# Substitutions in a nanobody against a Flavobacterium carboxypeptidase-like protein

The target was a carboxypeptidase-like protein from Flavobacterium.

Target sequence: MKYFLVFFFLILLTSCDGVQEASGMIVDLETKKPLDKVAIKIAEDDLIYSDKNGYFELFRVTGFAFSNNDLTVILSKDNYETDTITIKNGDDKLIKMSRVE

Starting nanobody, numbered sequentially along the chain: EVQLLESGGGEVQPGGSLRLSCAASGFTLSDYQMSWYRQAPGKQREWVSTIVVRGLKLYAESVKGRFTISRDNAKNTLYLQMSSLRAEDTAVYYCARSDPDNPSLDPDDADVWGQGTLVTVKP

Predicted starting complex, target first:
């Protein structure tokens, strides 16, 4: 019983997960119009798309509750330059994408 | 009739604070993307901040960390809380409603405008 309570207490201390979250709006740099269906890749296993109003929302659980986990994302859409940006964890961001010339 | 009416402008010293209000009538404010724009003397109207229907808040880099957009749906009113004001913040401030069929941040694409309220930051 003594070691079970100690082990259970240690599990509780080590099960604190970190959270990555961000949201934003994606627009065309020149026209300022929202861009739908922009692919937003966060890691090899996470891919989301902007909606018809250019909005997106990112939420991930990480294994590191004590680090400031900014999000690096790769943004792609046909006829637009692919971009890699960093979003501060918990921030909302306006993203401006450039058309491929 | 759809209307937007700004208030709360005035004179303030650098580092001071003001809260602007934009009372909406003739429509439900929370159903629309709402924005603040400003126009300094001799300059073009520039985007300041937007609150989208679902509550996401966006800011121009020049004001991020100093200005806060918000809304009170019960009062049908949009707000801009301005703090750490600087001389370059001197402008007429306008609230605007986005066209839901063209929700661009370009001021030329907004469908309803208020009359503006003057903010002057003086030494």
């Amino acid at each position: 019983m003594k070691y079970f309570l100690v082990f259970f207490f240690l599990i509780l201390l080590t099960s604190c997960d970190g959270v990555q979250e961000a949201s934003g709006m994606i627009v065309d740099l020149e026209t300022k119009k929202p861009l739908d269906k922009v692919a937003i890749k966060i890691a090899e296993d996470d891919l989301i798309y902007s909606d018809k109003n250019g909005y997106f929302e990112l939420f991930r659980v990480t294994g590191f509750a004590f680090s400031n986990n900014d999000l690096t994302v790769i943004l792609s859409k046909d006829n637009y330059e692919t971009d890699t940006i960093t979003i501060k964890n918990g921030d909302d961001k306006l993203i401006k994408m450039s058309r491929v010339e | 009739e759809v209307q937007l009416l700004e208030s709360g402008g005035g004179e303030v010293q650098p580092g001071g604070s003001l809260r602007l209000s934009c009372a909406a009538s003739g429509f439900t404010l929370s159903d629309y993307q709402m924005s603040w724009y400003r126009q300094a003397p001799g300059k073009q109207r520039e985007w300041v901040s937007t609150i989208v229907v679902r509550g996401l808040k966006l800011y121009a880099e020049s004001v991020k960390g100093r200005f806060t957009i918000s809304r009170d749906n019960a009062k049908n009113t949009l707000y801009l809380q301005m703090s750490s004001l600087r001389a370059e913040d001197t402008a007429v401030y306008y609230c605007a409603r986005s066209d839901p069929d063209n929700p661009s941040l370009d001021p030329d694409d907004a469908d309803v405008w208020g009359q503006g309220t003057l903010v002057t930051v003086k030494p």

All structures and effects on binding described here came from computation rather than measurement.

## Leu56 to Val and Ser104 to Asn

Changing the nanobody's Leu56 to Val and Ser104 to Asn severely compromised predicted affinity. In CDR2, Leu56 had rested against target Ser23, Gly24 and Asp92. In CDR3, Ser104 had hydrogen-bonded to the backbone of target Thr31 and leaned on Lys33. The candidate could not be placed reliably on the target, so neither substitution could be singled out, and the starting design remained the baseline.

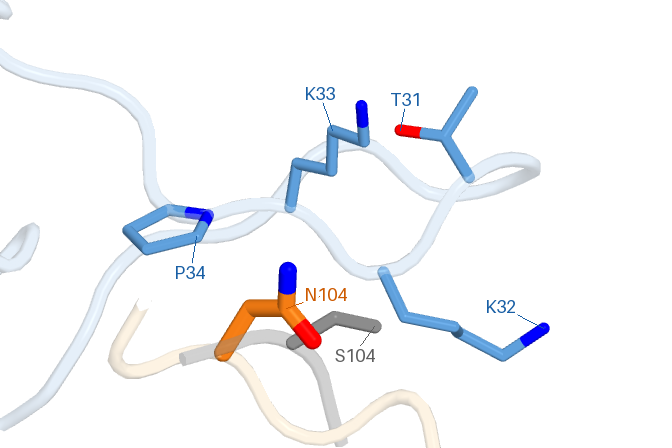
Ser104 to Asn, with the old side chain in gray, the new one in orange, and target Thr31, Lys32, Lys33 and Pro34 in blue. These views use one predicted model apiece and draw its polar contacts as dashes; the description keeps to bonds found in a majority of the models.

## Asp106 to Asn

According to the model, Asp106 to Asn likely enhanced binding. The aspartate in CDR3 had lain against target Lys32, whereas the asparagine formed a hydrogen bond to the backbone of target Thr31. The two side chains are similar in size, but the amide can donate a hydrogen bond to a backbone carbonyl, which may explain the gain. This candidate became the baseline.

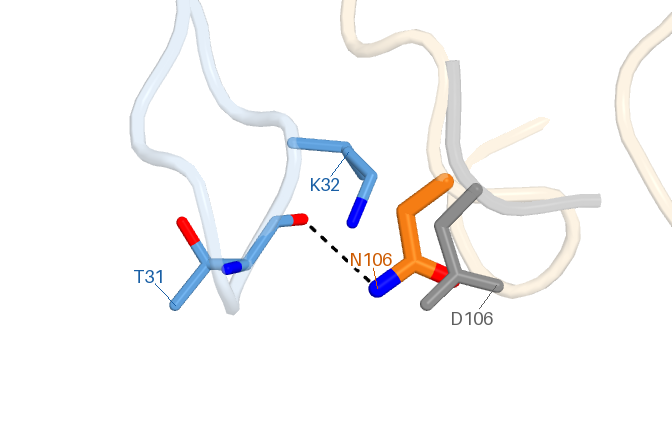
Asp106 to Asn, beside target Thr31 and Lys32.

## Ser104 to Trp and Asn106 to Tyr

The next candidate carried Ser104 to Trp and Asn106 to Tyr, and its predicted affinity worsened sharply. In the baseline, these small polar residues hydrogen-bonded to the target backbone at Lys32 and Thr31, respectively. No dependable complex emerged with the aromatic replacements, perhaps because large rings could not fit so close to the target loop. Neither was kept.

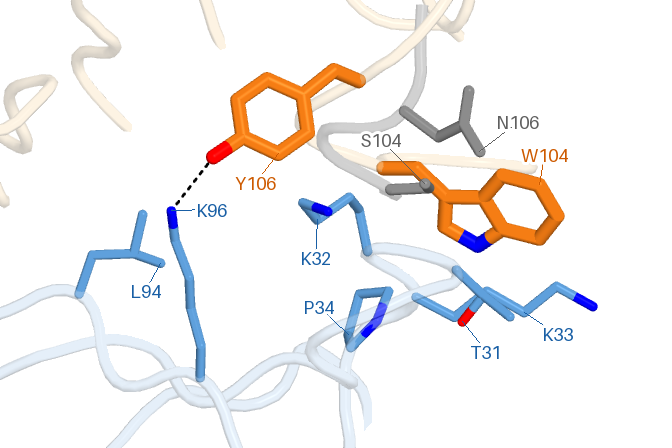
Ser104 to Trp and Asn106 to Tyr, with target Thr31 through Pro34, Leu94 and Lys96.

## Val52 to Asn and Arg54 to Lys

Against the baseline, Val52 to Asn with Arg54 to Lys gave stronger predicted binding. In CDR2, Asn52 lay against target Tyr55 as the valine had. Arg54 had contacted that tyrosine and formed a salt bridge with target Glu57, whereas Lys54 only grazed Glu57.

Nearby, binder Leu56 gained contact with target Tyr55, and binder Leu58 with target Asp92. The benefit may therefore have come from a better seating of CDR2, although this comparison could not apportion it between the substitutions. Both were carried forward.

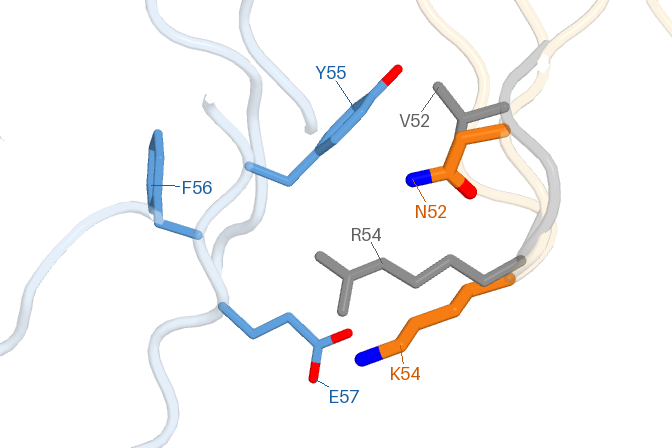
Val52 to Asn and Arg54 to Lys, near target Tyr55, Phe56 and Glu57.

## Lys57 to Asn and Leu58 to Tyr

Following Lys57 to Asn and Leu58 to Tyr, the nanobody was expected to bind far less well than the baseline. Lys57 had only brushed target Asp92, but Leu58 had nestled against target Met25, Asp92 and Lys93. That made the bulkier tyrosine the likelier cause, though there was no trustworthy structure with which to check the inference. The pair was discarded.

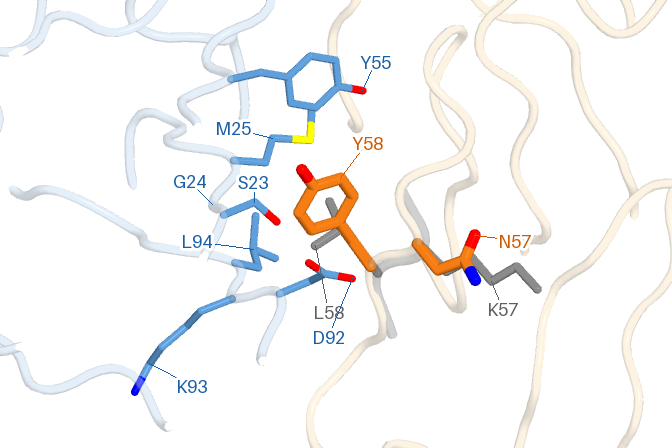
Lys57 to Asn and Leu58 to Tyr, with target residues including Met25, Asp92 and Lys93.

## Leu56 to Ile and Ser104 to Glu

The substitutions Leu56 to Ile and Ser104 to Glu compromised predicted affinity. Ile56 kept most of the leucine's partners but exchanged target Gly24 for Glu57. Glu104 formed a salt bridge with target Lys33 and touched Pro34, giving up the serine's hydrogen bond to the backbone of target Lys32.

Elsewhere, binder Lys57 gained a backbone hydrogen bond to target Asp92, and binder Leu58 reached target Tyr55. However, binder Pro103 left target Pro34, and binder Leu105 lost its backbone pairing with target Lys32. The new contacts apparently did not repay the disturbance to CDR3, and the baseline stood.

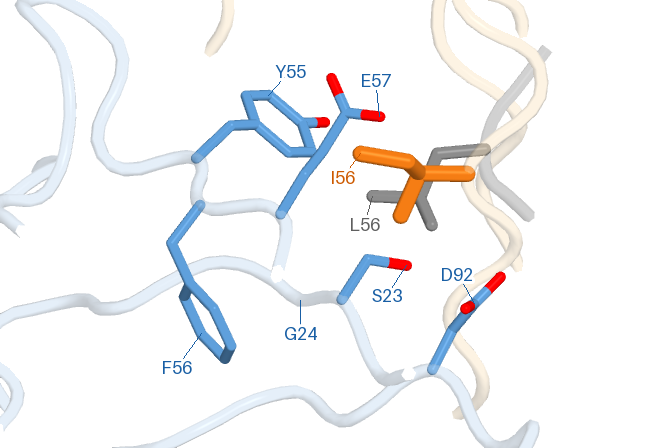
Leu56 to Ile, among target Ser23, Gly24, Tyr55, Glu57 and Asp92.

## Leu58 to Gln and Asn102 to Asp

The model indicated that Leu58 to Gln with Asn102 to Asp likely diminished binding greatly. The first substitution put a polar amide where leucine had met target Met25, Asp92 and Lys93. The second replaced a CDR3 residue that had hydrogen-bonded to target Lys33. Aspartate might in principle pair with that lysine, but the binding arrangement was too uncertain to show whether it did. Neither was retained.

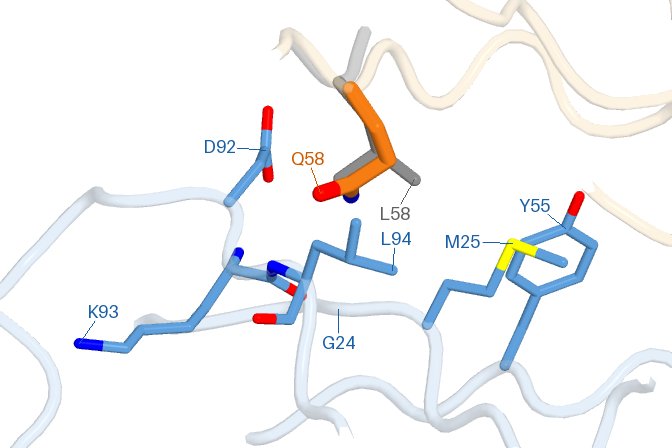
Leu58 to Gln, with target Met25, Tyr55 and Asp92 through Leu94.

## Leu56 to Phe and Leu58 to Val

Leu56 to Phe was combined with Leu58 to Val, and computed affinity fell steeply. Between them, the two leucines had covered target Ser23 through Met25, Tyr55, Asp92 and Lys93. Both replacements were hydrophobic, yet the model found no convincing fit, suggesting that this strand surface was sensitive to size and shape as well. Both leucines stayed.

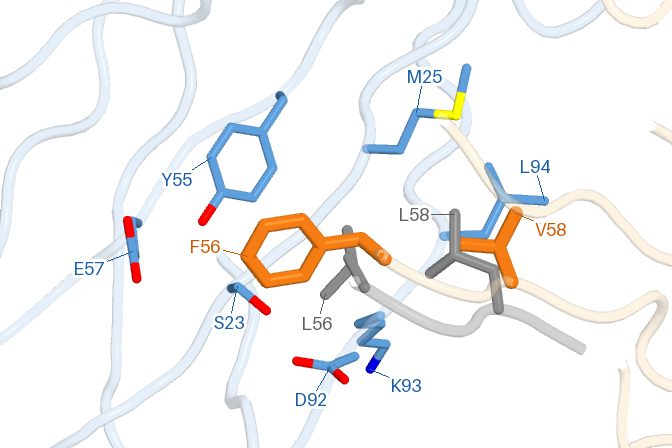
Leu56 to Phe and Leu58 to Val, with target residues including Ser23, Met25, Tyr55 and Asp92.

## Thr50 to Tyr and Leu105 to Tyr

Relative to the baseline, Thr50 to Tyr with Leu105 to Tyr gave far weaker predicted binding. Thr50, in CDR2, had scarcely reached target Tyr55. Leu105, in CDR3, had set its side chain against target Met25 and Leu94 while its backbone hydrogen-bonded to that of target Lys32. The candidate had no well-defined position on the target, and either tyrosine could have been responsible. It was set aside.

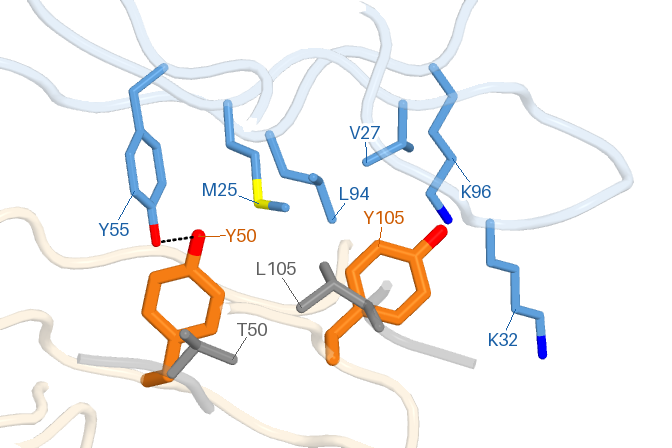
Thr50 to Tyr and Leu105 to Tyr, with target residues including Met25, Lys32, Tyr55 and Leu94.

## Leu105 to Tyr

After Leu105 to Tyr alone, the target was expected to be bound far more poorly than by the baseline. Again no reliable complex was obtained, so this substitution was sufficient for a large loss without any change at binder Thr50. The nonpolar patch at target Met25 and Leu94 probably accommodated leucine better than a long ring with a polar tip. Leu105 was retained.

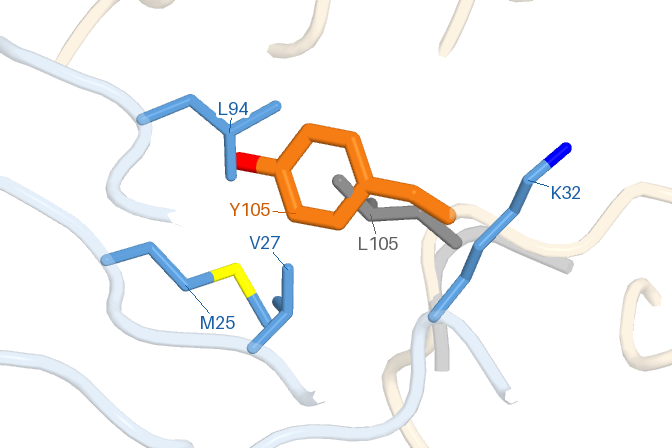
Leu105 to Tyr, beside target Met25, Val27, Lys32 and Leu94.

## Lys57 to Arg and Ser98 to Thr

Together, Lys57 to Arg and Ser98 to Thr boosted predicted affinity. Arg57 only skimmed target Asp92, as the lysine had, and position 98 in CDR3 made no lasting target contact with either side chain. The direct contacts thus did not explain the result.

An indirect effect was possible, since binder Asn52 gained a hydrogen bond to target Tyr55 and binder Pro103 came to rest on target Met25. Both substitutions entered the baseline, their separate contributions unknown.

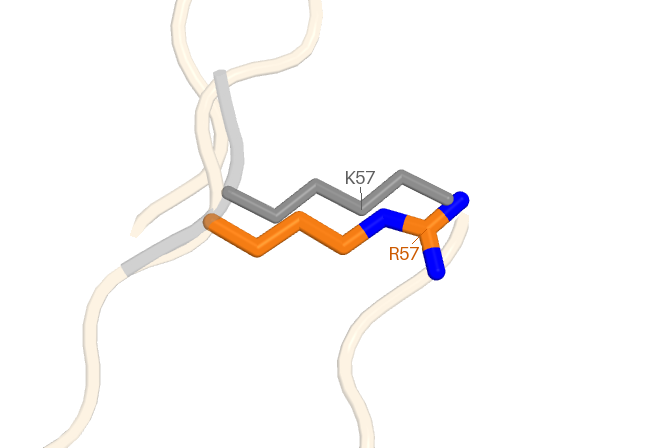
Lys57 to Arg, with no target residue near enough to be drawn.

## Leu58 to Ile

By the model's account, Leu58 to Ile likely diminished binding. Leucine had contacted target Met25 and Lys93, whereas isoleucine reached only Met25. Because these side chains are isomers, the comparison largely separated shape from size and hydrophobicity. Branching nearer the backbone seemed to suit this site less well, and the baseline kept its leucine.

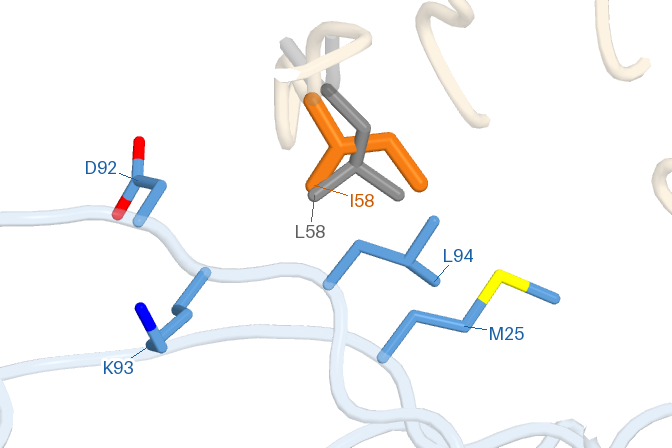
Leu58 to Ile, facing target Met25, Asp92, Lys93 and Leu94.

## Pro100 to Ala

Pro100 to Ala was tried in CDR3, and modelled affinity worsened. The proline's backbone had hydrogen-bonded to target Asn53, but alanine made no persistent contact, and binder Pro103 also lost touch with target Pro34. Proline restricts backbone rotation, so it may have held the loop in a shape that supported both interactions. The substitution was dropped.

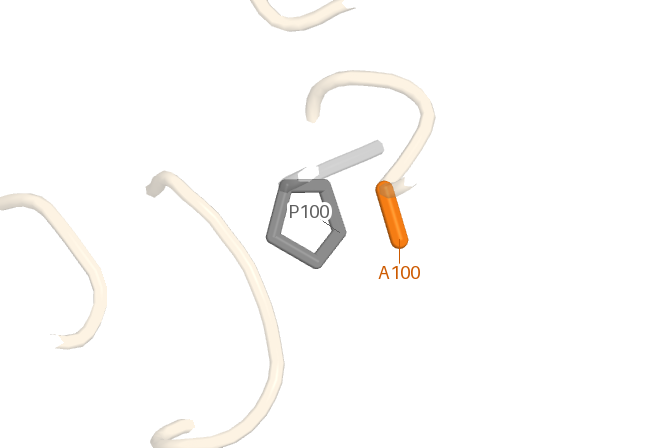
Pro100 to Ala, with no target residue close enough to appear.

## Leu58 to Gln and Asp101 to Gln

Compared with the baseline, Leu58 to Gln with Asp101 to Gln was predicted to bind much more weakly. Leu58 had lain against target Met25 and Lys93, while Asp101 in CDR3 had made only glancing contact with target Lys52 and Asn53. The new contacts could not be assigned with confidence. Both candidates containing Gln58 had now fared badly, which cast suspicion on it without isolating it. The baseline was unchanged.

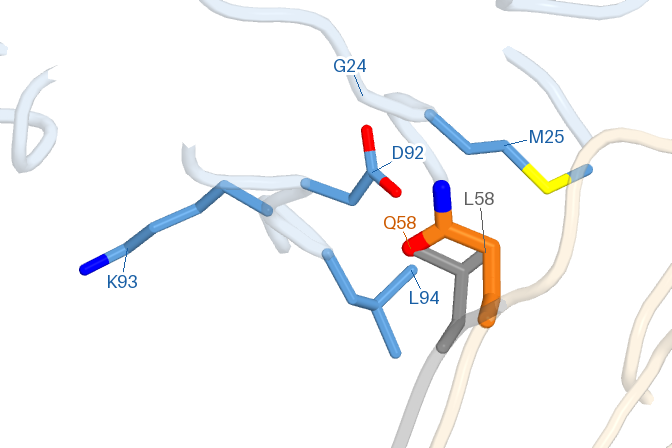
Leu58 to Gln, near target Gly24, Met25 and Asp92 through Leu94.

## Lys54 to Arg

Following Lys54 to Arg, the nanobody was expected to bind about as well as the baseline. The lysine had no stable target contact at this stage, and arginine restored the salt bridge to target Glu57. Surface ion pairs often yield little, because both charges must shed some water to meet. The result also hinted that Asn52 had supplied the gain in the earlier paired change, though the background now differed. Lys54 stayed.

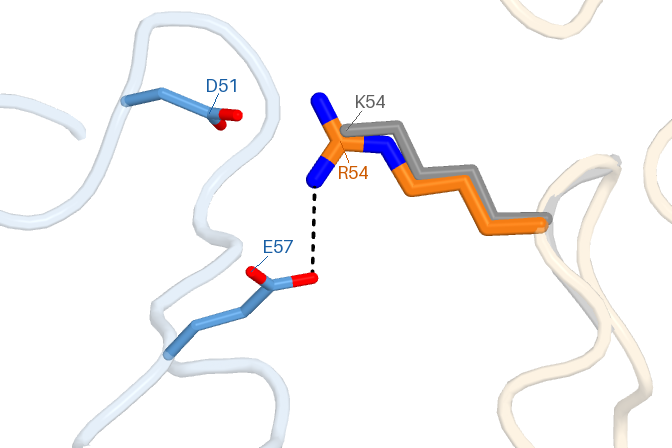
Lys54 to Arg, with target Asp51 and Glu57.

## Gln33 to Arg

The Gln33 to Arg substitution in CDR1 badly compromised predicted affinity. Glutamine had hydrogen-bonded to target Tyr55, and with arginine the model could not settle on a complex. A longer, charged side chain was probably hard to accommodate near the aromatic ring and target Met25. The candidate was rejected.

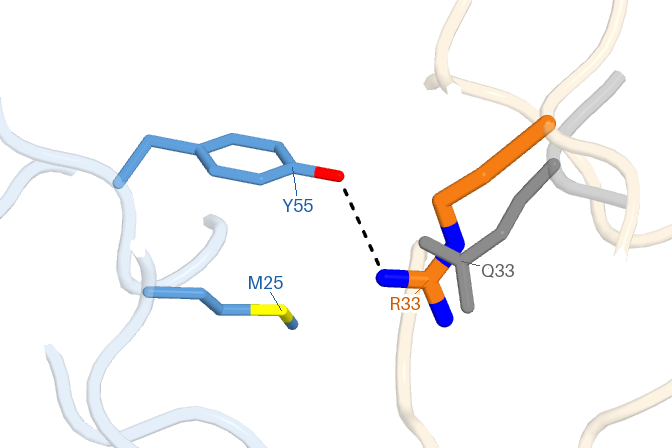
Gln33 to Arg, beside target Met25 and Tyr55.

## Leu58 to Phe and Asn106 to Asp

In the model, Leu58 to Phe with Asn106 to Asp likely diminished binding by a wide margin. Phe58 spread beyond the leucine's partners, target Met25 and Lys93, to reach Gly24, Tyr55, Asp92 and Leu94. At the same time, binder Leu56 lost target Gly24 and Tyr55, as though the ring had displaced it.

In CDR3, Asp106 gave up the hydrogen bond to target Thr31 and only brushed the loop, while Ser104 lost its bond to the backbone of target Lys32. Broader contact at one position thus came with losses at others, and neither substitution was adopted.

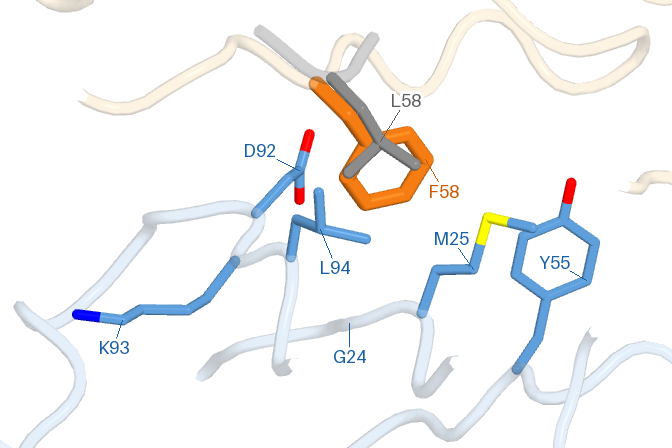
Leu58 to Phe, among target Gly24, Met25, Tyr55 and Asp92 through Leu94.

## Gln33 to Val

Gln33 to Val was introduced, and predicted affinity improved. Valine made only marginal contact with target Tyr55, so the glutamine's hydrogen bond to that residue disappeared, as did the one from binder Asn52. Meanwhile, binder Leu105 gained contact with target Val27.

Taken with the arginine result, this suggested that a compact, uncharged residue at position 33 allowed better nonpolar packing elsewhere, outweighing the lost hydrogen bonds. The candidate became the baseline.

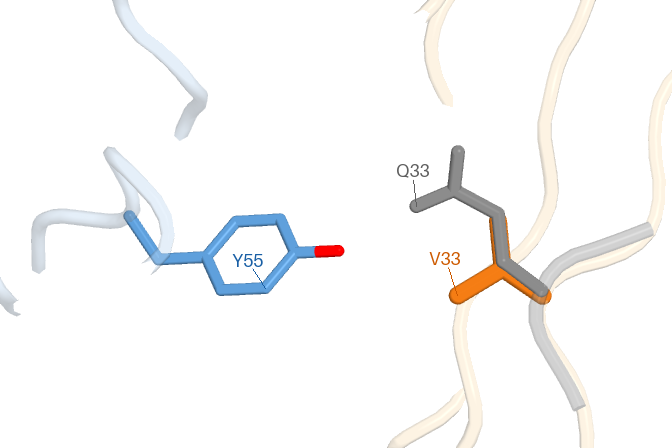
Gln33 to Val, next to target Tyr55.

## Asn106 to Phe

Set against the baseline, Asn106 to Phe gave far weaker computed binding. The ring could not replace the hydrogen bond to the backbone of target Thr31 and merely grazed Thr31 and Lys32. Binder Leu105 also lost its contact with target Val27. Like the aspartate comparison, this pointed to a preference for a small hydrogen-bond donor, and Asn106 was kept.

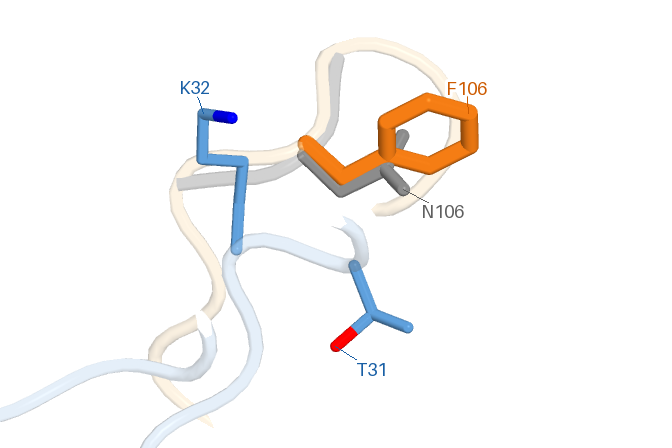
Asn106 to Phe, beside target Thr31 and Lys32.

## The resulting design and what the target favors

The best design combined Gln33 to Val, Val52 to Asn, Arg54 to Lys, Lys57 to Arg, Ser98 to Thr and Asp106 to Asn. It was predicted to bind far better than the starting nanobody, and its interface was modelled with confidence.

Final sequence: EVQLLESGGGEVQPGGSLRLSCAASGFTLSDYVMSWYRQAPGKQREWVSTINVKGLRLYAESVKGRFTISRDNAKNTLYLQMSSLRAEDTAVYYCARTDPDNPSLNPDDADVWGQGTLVTVKP

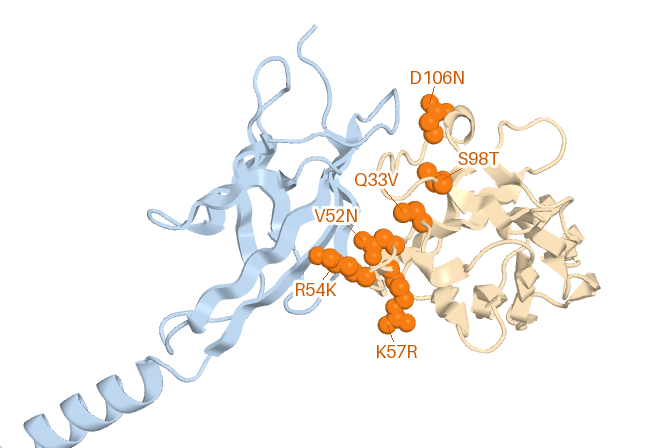
The whole final complex, with the target in pale blue, the nanobody in pale orange, and side chains that differ from the start as orange spheres.

On the target's strands, the predictions favor leucine at binder positions 56, 58 and 105. In the final complex, Leu56 covered target Ser23, Gly24, Tyr55 and Asp92; Leu58 covered target Met25 and Asp92 through Leu94; and Leu105 met target Val27 and Leu94. Every candidate that replaced one of them fared worse, although Leu56 was never changed alone. From the framework, Trp47 contacted target Leu94, and Lys64 formed a salt bridge with target Asp91 and a hydrogen bond to the Asp92 backbone. Neither was varied.

Along the target loop from Thr31 to Pro34, the predictions favor a CDR3 that can bond to the backbone, with asparagine at 106, proline at 100 to shape the nanobody loop and, less certainly, serine at 104. Binder Pro103 added packing, and binder Asp101 and Asp109 paired with target Lys52 and Lys33, respectively. Near target Tyr55, the predictions favor a compact valine at binder position 33 and probably asparagine at 52, while position 54 accepts lysine or arginine.

The predictions argue against aromatic residues at binder positions 105 and 106, arginine at 33, and even a change of branching at 58. They also give little reason to add a salt bridge or a larger contact surface at the expense of existing leucine packing and backbone hydrogen bonds.